# Editing a minibinder against a PepSY domain

A tyrosine stood out on one strand of the target, a PepSY domain-containing protein from unclassified Caldilineaceae, in a site mixing aromatic, aliphatic and acidic side chains. All structures and changes in binding described here were predicted by computation, and none was measured.

Target sequence: MDGLQAVVTAKKQALKYFSDEGIRRLGLEELRYDENKNRWHVTLNFDLYLEDMDIFEAQPRKTKNIIVNDENGELVAIEDGTLK

Starting 93-residue minibinder: RREFRFSDEDPNGISIVVGAEDEDGGAILRMIVEVDEDIPEDVLRFLLSIFDRIRDAYRADDISDDEFDELMAEIEREIEAFMRRLEREARAS

Here is the predicted structure of the unmutated complex.
Amino acid sequence: MDGLQAVVTAKKQALKYFSDEGIRRLGLEELRYDENKNRWHVTLNFDLYLEDMDIFEAQPRKTKNIIVNDENGELVAIEDGTLK
Amino acid sequence: RREFRFSDEDPNGISIVVGAEDEDGGAILRMIVEVDEDIPEDVLRFLLSIFDRIRDAYRADDISDDEFDELMAEIEREIEAFMRRLEREARAS
Repeated sequence: MDGLQAVVTAKKQALKYFSDEGIRRLGLEELRYDENKNRWHVTLNFDLYLEDMDIFEAQPRKTKNIIVNDENGELVAIEDGTLK
Repeated sequence: RREFRFSDEDPNGISIVVGAEDEDGGAILRMIVEVDEDIPEDVLRFLLSIFDRIRDAYRADDISDDEFDELMAEIEREIEAFMRRLEREARAS
């Protein structure tokens, strides 16, 4: 898969994974390709809000690293982006 | 190892750093996008096309150092031309 496909896939996975919370302002922060493992690391930043919470308080902006397999496009992992 | 920085004055606030790192005996290609606003889709598509060309060059088993250097020089010229276009469009808007 190419870089555009990896970014699109990662955004779809993030939207799916956080569907209960709800994502806003989803943006690309970093794109990495790990040649040894044939994996895309797509770092996304976005805002979250919870459906059952008072939305007058701003939630902290989130950074997540979405890891996608290059060969089959499957989700490998979602990690906290601040770990790197 | 090799790092290409394209963080000149960007009229859209985009800062681009493209580099390769050799961690755990393997190369990791990285593109960092530092923007204050949403990236226009055509800019994002251009940057991703550049990333893919660099990735393909790093994945080539038998590309010579001279061939790699020539490709990187070509990519640099393309990025410069693209950035001049963005500056012209920002000034017109």

The binder's third strand paired with target residues Glu29 to Glu35, which included that tyrosine, Tyr33. Its first helix lay against Tyr33, Trp40 and the target's N-terminal region. Each variant was compared with the parent sequence, the best design up to that point.

## Asp24Glu and Leu44Ala

This pair ranked worse. Binder loop residue Asp24 had lacked a steady contact, and helix residue Leu44 had only grazed target Leu28. The variant could not be placed confidently, and such sparse contacts did not explain the setback.

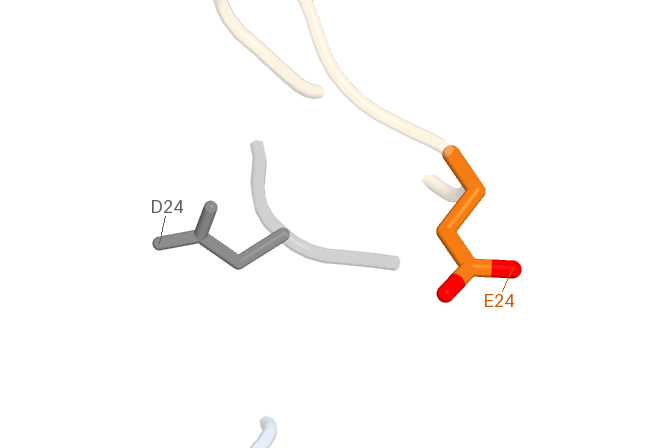
Asp24Glu laid onto the parent pose, with the old side chain gray and the new orange; target residues, blue in close-ups, are too distant to appear. In every panel, a dashed line is a polar contact in that particular model; the description keeps to bonds found in a majority of the models.

## Arg55Lys

Predicted affinity was essentially unchanged, and arginine stayed. From the binder's first helix, Arg55 had packed against target Tyr33 and Trp40, hydrogen-bonded to Met1's backbone and formed a salt bridge with Asp70. Lysine kept only the packing, suggesting that a long, positive side chain sufficed without those polar links.

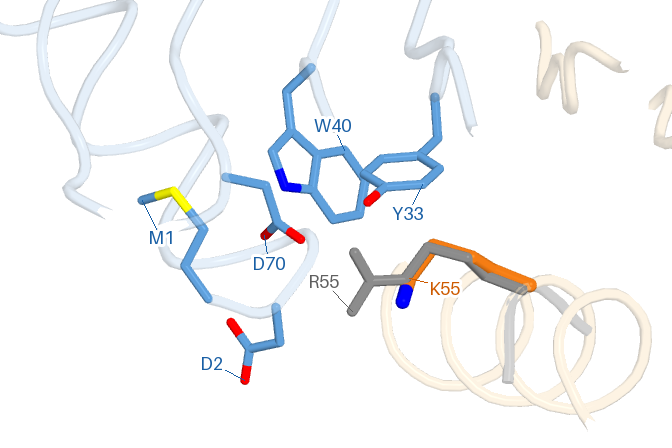
Arg55Lys with target Met1, Asp2, Tyr33, Trp40 and Asp70.

## Ala27Phe

The modelled interaction got stronger, and this variant became the parent sequence. On the pairing strand, alanine had offered only backbone hydrogen bonding to target Glu35. Phenylalanine kept that and packed against Tyr33 and Glu35. Binder Asp24 and Gly26 also gained hydrogen bonds to target Asn36, while binder Ile28 met Asp34. The ring probably anchored this end of the strand.

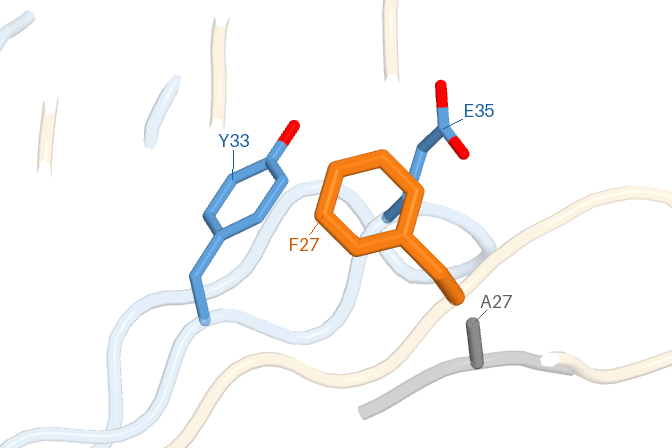
Ala27Phe with target Tyr33 and Glu35.

## Phe51Lys

Predicted affinity was far lower with lysine. Phe51, on the binder's first helix, had nestled against target Leu31, Tyr33 and Trp40, whereas the variant had no reliable pose. Burying a charge among those hydrophobic surfaces was probably costly.

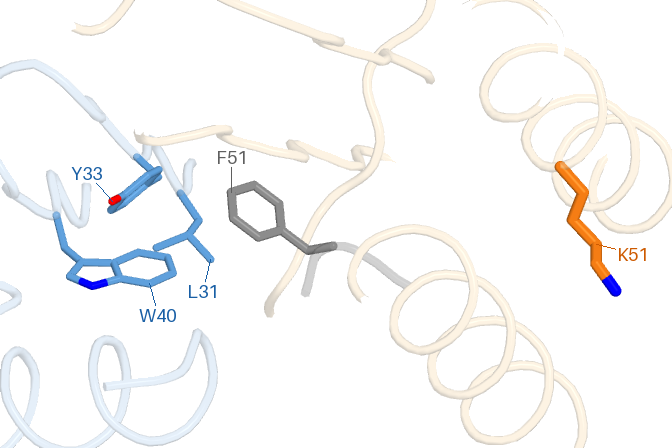
Phe51Lys laid onto the parent pose, with target Leu31, Tyr33 and Trp40.

## Phe27Asn and Asp52Asn

Together these were computed to be strongly unfavorable. Binder Asn27 only brushed target Tyr33 and Glu35, and neighboring strand contacts loosened. On the helix, Asn52 removed a like-charge pairing with target Asp2 and kept the hydrogen bond to Gly3's backbone, but lost the packing on Asp2. Either edit could have contributed.

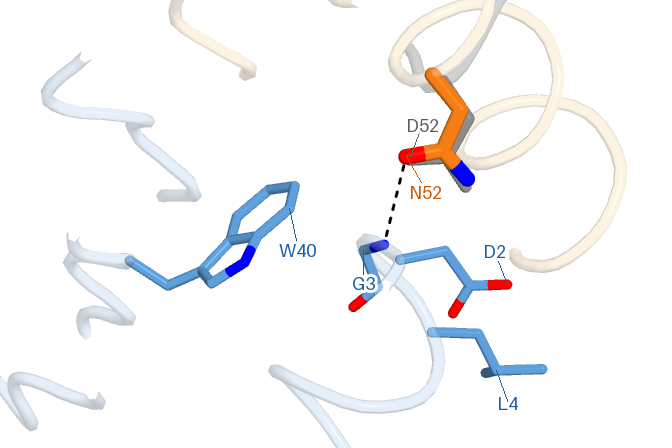
Asp52Asn with target Asp2, Gly3, Leu4 and Trp40.

## Phe27Leu and Phe51Tyr

The modelled interface deteriorated sharply, leaving no dependable pose. Both binder phenylalanines had flanked target Tyr33. Leucine removed a flat ring, while tyrosine added a hydroxyl that may have been hard to bury near target Leu31 and Trp40. Their effects could not be separated.

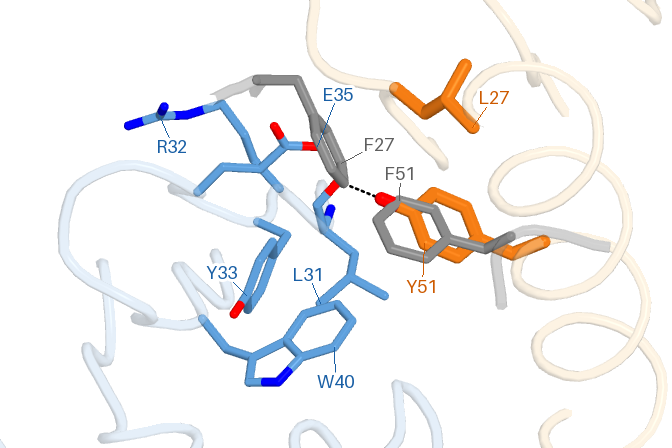
Phe51Tyr and Phe27Leu with target Leu31, Arg32, Tyr33, Glu35 and Trp40.

## Leu29Val

Valine at this strand position ranked worse. It preserved leucine's backbone pairing with target Tyr33, but binder Phe27 lost its Tyr33 packing and Glu35 pairing, and Gly26 let go of target Asn36. The effect seemed indirect, depending on how the surrounding strand settled.

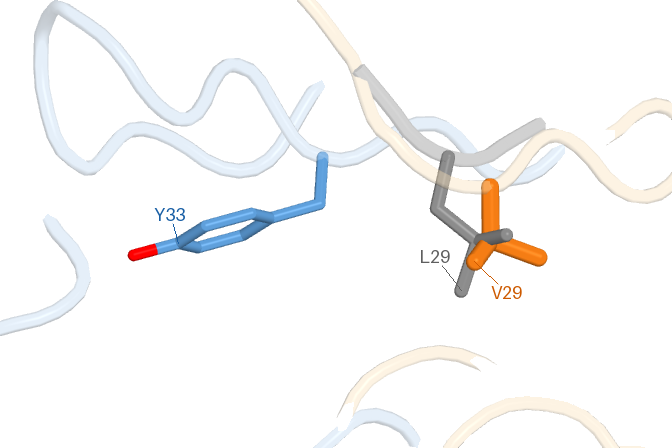
Leu29Val with target Tyr33.

## Arg30His and Leu48Phe

This variant ranked far worse, and its placement was uncertain. Binder strand residue Arg30 had formed a salt bridge with target Glu30 and rested against Arg32; helix residue Leu48 had fitted against target Gly3, Leu4 and Val7. Histidine is shorter and mostly neutral, and phenylalanine bulkier, so lost charge pairing and crowding were both plausible.

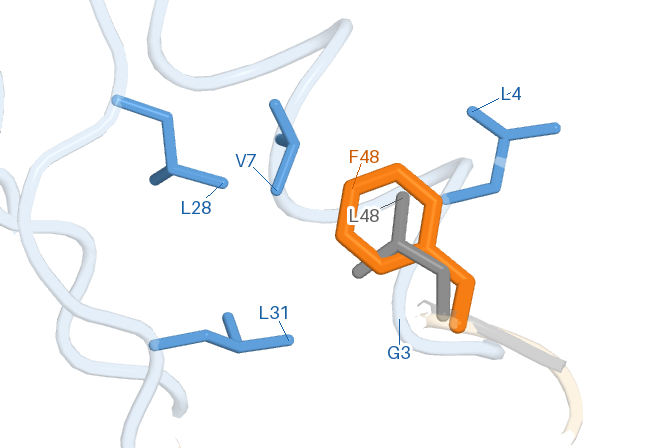
Leu48Phe with target Gly3, Leu4, Val7, Leu28 and Leu31.

## Leu48Ser

Serine made the modelled interaction much weaker. Of leucine's partners on the target helix, it retained Leu4 but lost Gly3 and Val7, and binder Phe27 left target Tyr33. New contacts from binder Asp36 and Leu44 did not compensate. A small polar residue apparently left this nonpolar patch poorly covered.

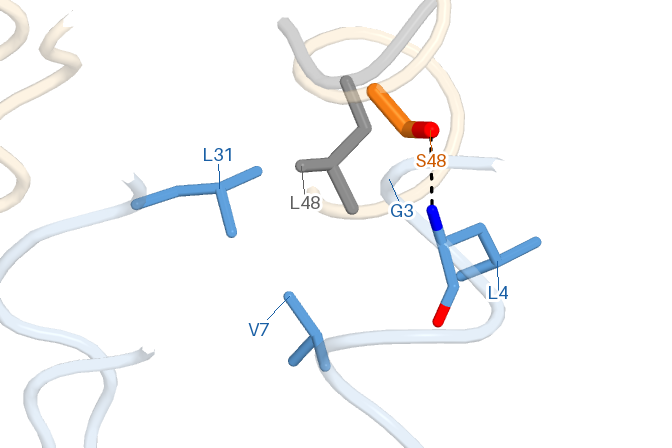
Leu48Ser with target Gly3, Leu4, Val7 and Leu31.

## Leu29Tyr

The edit was computed to be highly unfavorable. Backbone pairing with target Tyr33 survived, and binder Arg59 gained a salt bridge with target Glu35. However, binder Asp24, Phe27 and Ile28 lost contacts with target Asn36, Tyr33 and Asp34, respectively. The large ring may have displaced its neighbors.

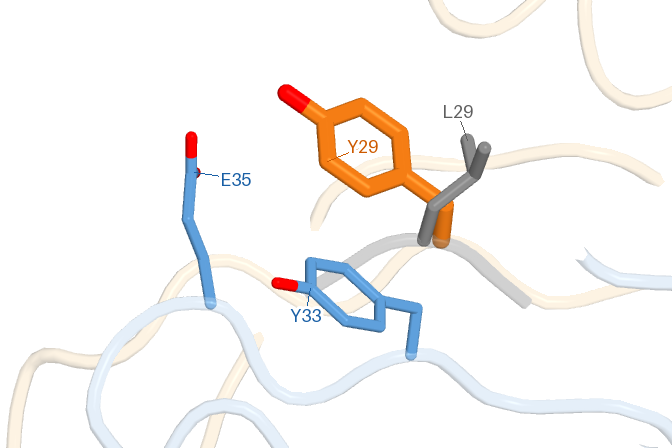
Leu29Tyr with target Tyr33 and Glu35.

## Val33Tyr and Asp52Thr

Predicted affinity fell steeply. Binder Tyr33 traded valine's pairing with target Glu29 for a hydrogen bond to Leu28's backbone. Binder Val33's neighbor along the same face, Met31, gained packing on Leu28, while binder Leu29 newly paired with target Leu31 and bonds to Glu35 and Asn36 vanished, suggesting a slipped strand. Thr52 kept aspartate's contacts with target Asp2 and Gly3 without the charge. Neither edit was tested alone.

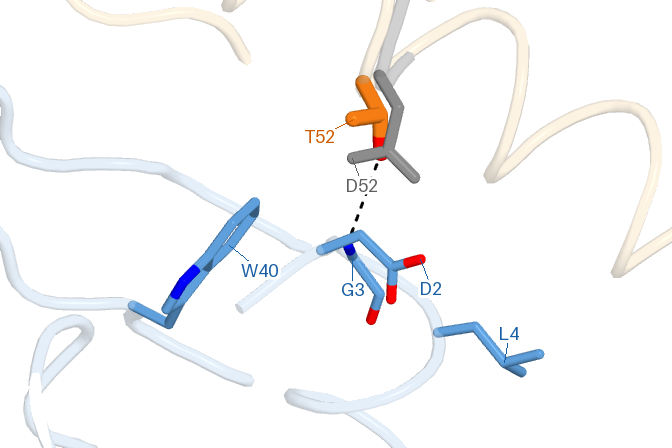
Asp52Thr with target Asp2, Gly3, Leu4 and Trp40.

## Ile28Thr and Leu29Val

With these adjacent strand edits, the modelled interaction got weaker. Binder Ile28 had spanned target Arg32 and Asp34, but threonine reached only Arg32. Val29 kept its backbone pairing, while binder Phe27 lost its packing on target Tyr33. Valine alone had already ranked worse, so threonine's share was unclear.

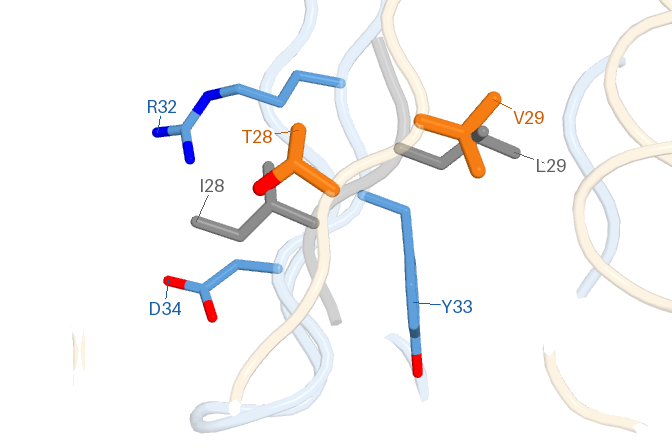
Ile28Thr and Leu29Val with target Arg32, Tyr33 and Asp34.

## Gly26Ser and Arg55Phe

A large drop in predicted affinity followed. Binder Ser26 hydrogen-bonded to target Arg32, whereas glycine had bonded to Asn36, and binder Phe27 and Ile28 lost contacts. Phe55 retained target Tyr33 but lost Trp40, Met1 and Asp70. Since lysine had been tolerated without the polar links, lost Trp40 packing, lost charge or a disturbed strand seemed likelier causes.

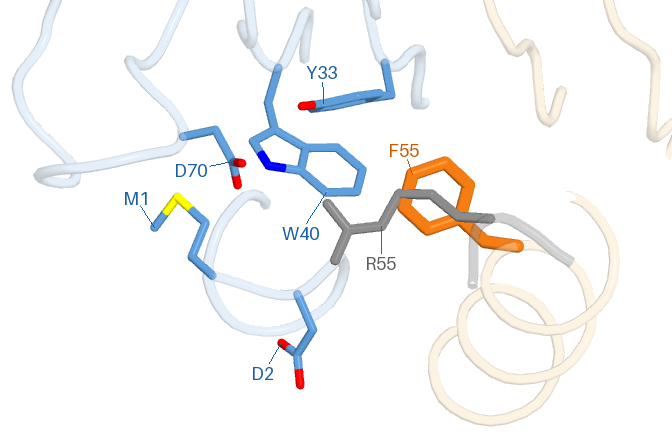
Arg55Phe with target Met1, Asp2, Tyr33, Trp40 and Asp70.

## Val33Leu and Asp38Glu

The modelled interface improved, and both edits entered the parent sequence. Binder Leu33 kept valine's backbone pairing with target Glu29 and added packing against Leu28. In a binder loop, Asp38 had skimmed target Leu26 and Gly27, while glutamate made no lasting contact. Leucine's longer hydrophobic reach was a plausible explanation, though it was not isolated.

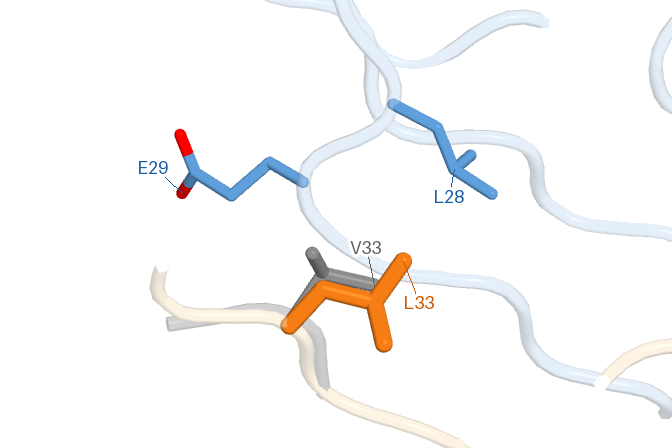
Val33Leu with target Leu28 and Glu29.

## Leu29Val and Arg91Ala

Predicted affinity was higher, so both edits were carried forward. Val29 maintained the pairing with target Tyr33, and binder Phe51 gained packing against target Arg32. Position 91, on the binder's second helix, had no persistent contact before or after. Valine had ranked worse earlier, so Arg91Ala or the updated parent may have made the difference; the contacts did not say which.

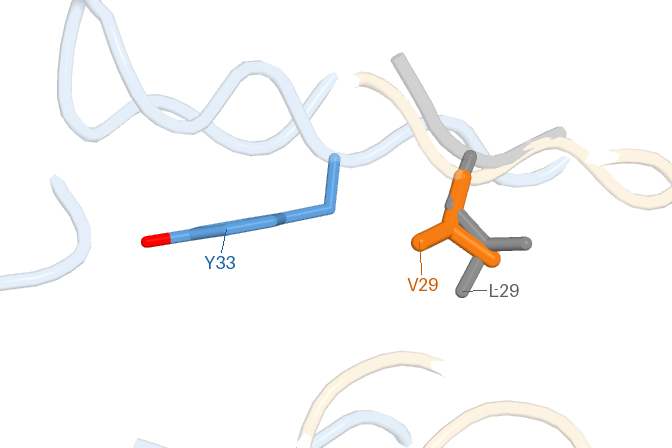
Leu29Val with target Tyr33.

## Ile28Thr

On its own, this edit ranked worse and was dropped. Threonine now touched target Asp34 but lost Arg32. In both variants containing it, threonine covered only part of isoleucine's footprint, suggesting that this strand position benefited from a larger nonpolar side chain.

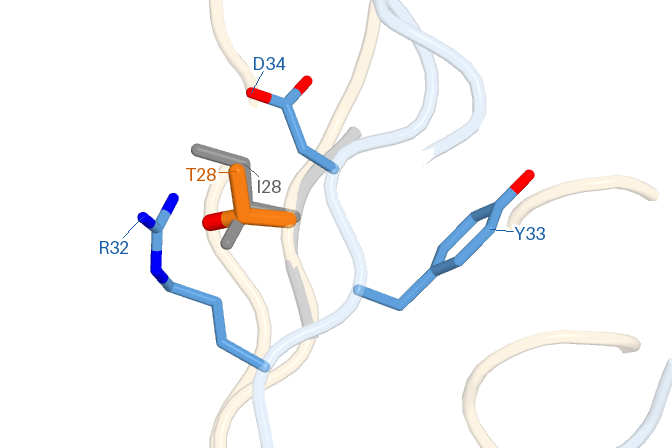
Ile28Thr with target Arg32, Tyr33 and Asp34.

## The final design and what the target wants

The best design carried Ala27Phe, Leu29Val, Val33Leu, Asp38Glu and Arg91Ala. It ranked far better than the start, with a confidently predicted interface.

Final sequence: RREFRFSDEDPNGISIVVGAEDEDGGFIVRMILEVDEEIPEDVLRFLLSIFDRIRDAYRADDISDDEFDELMAEIEREIEAFMRRLEREAAAS

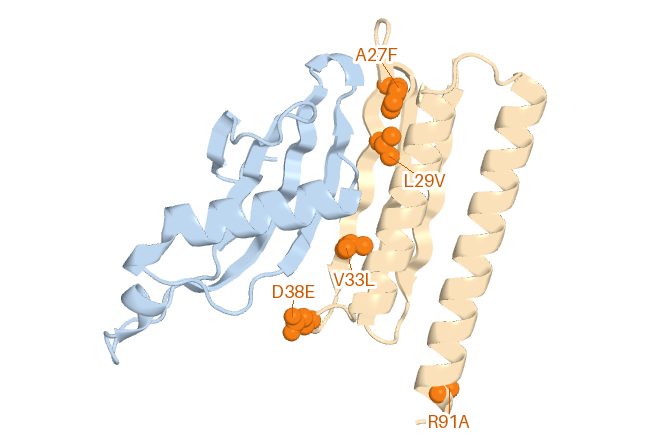
The final complex, with the target pale blue, the binder pale orange and side chains differing from the start as orange spheres.

The predictions favored a binder strand paired in register with target Glu29 to Glu35, with an aromatic ring at binder position 27 against target Tyr33 and isoleucine at 28 across Arg32 and Asp34. Position 29 took leucine or valine depending on context. With less direct evidence, they favored leucine at 33 against target Leu28 and arginine at 30 opposite Glu30.

On the binder helix, they favored leucine at 48 against target Gly3, Leu4 and Val7, phenylalanine at 51 against Leu31, Tyr33 and Trp40, and a long, positive side chain at 55.

They disfavored serine at binder position 48, lysine at 51, threonine at 28 and tyrosine at 29. Neutral replacements for binder Asp52 came only in pairs that ranked far worse, leaving the value of removing that charge unresolved.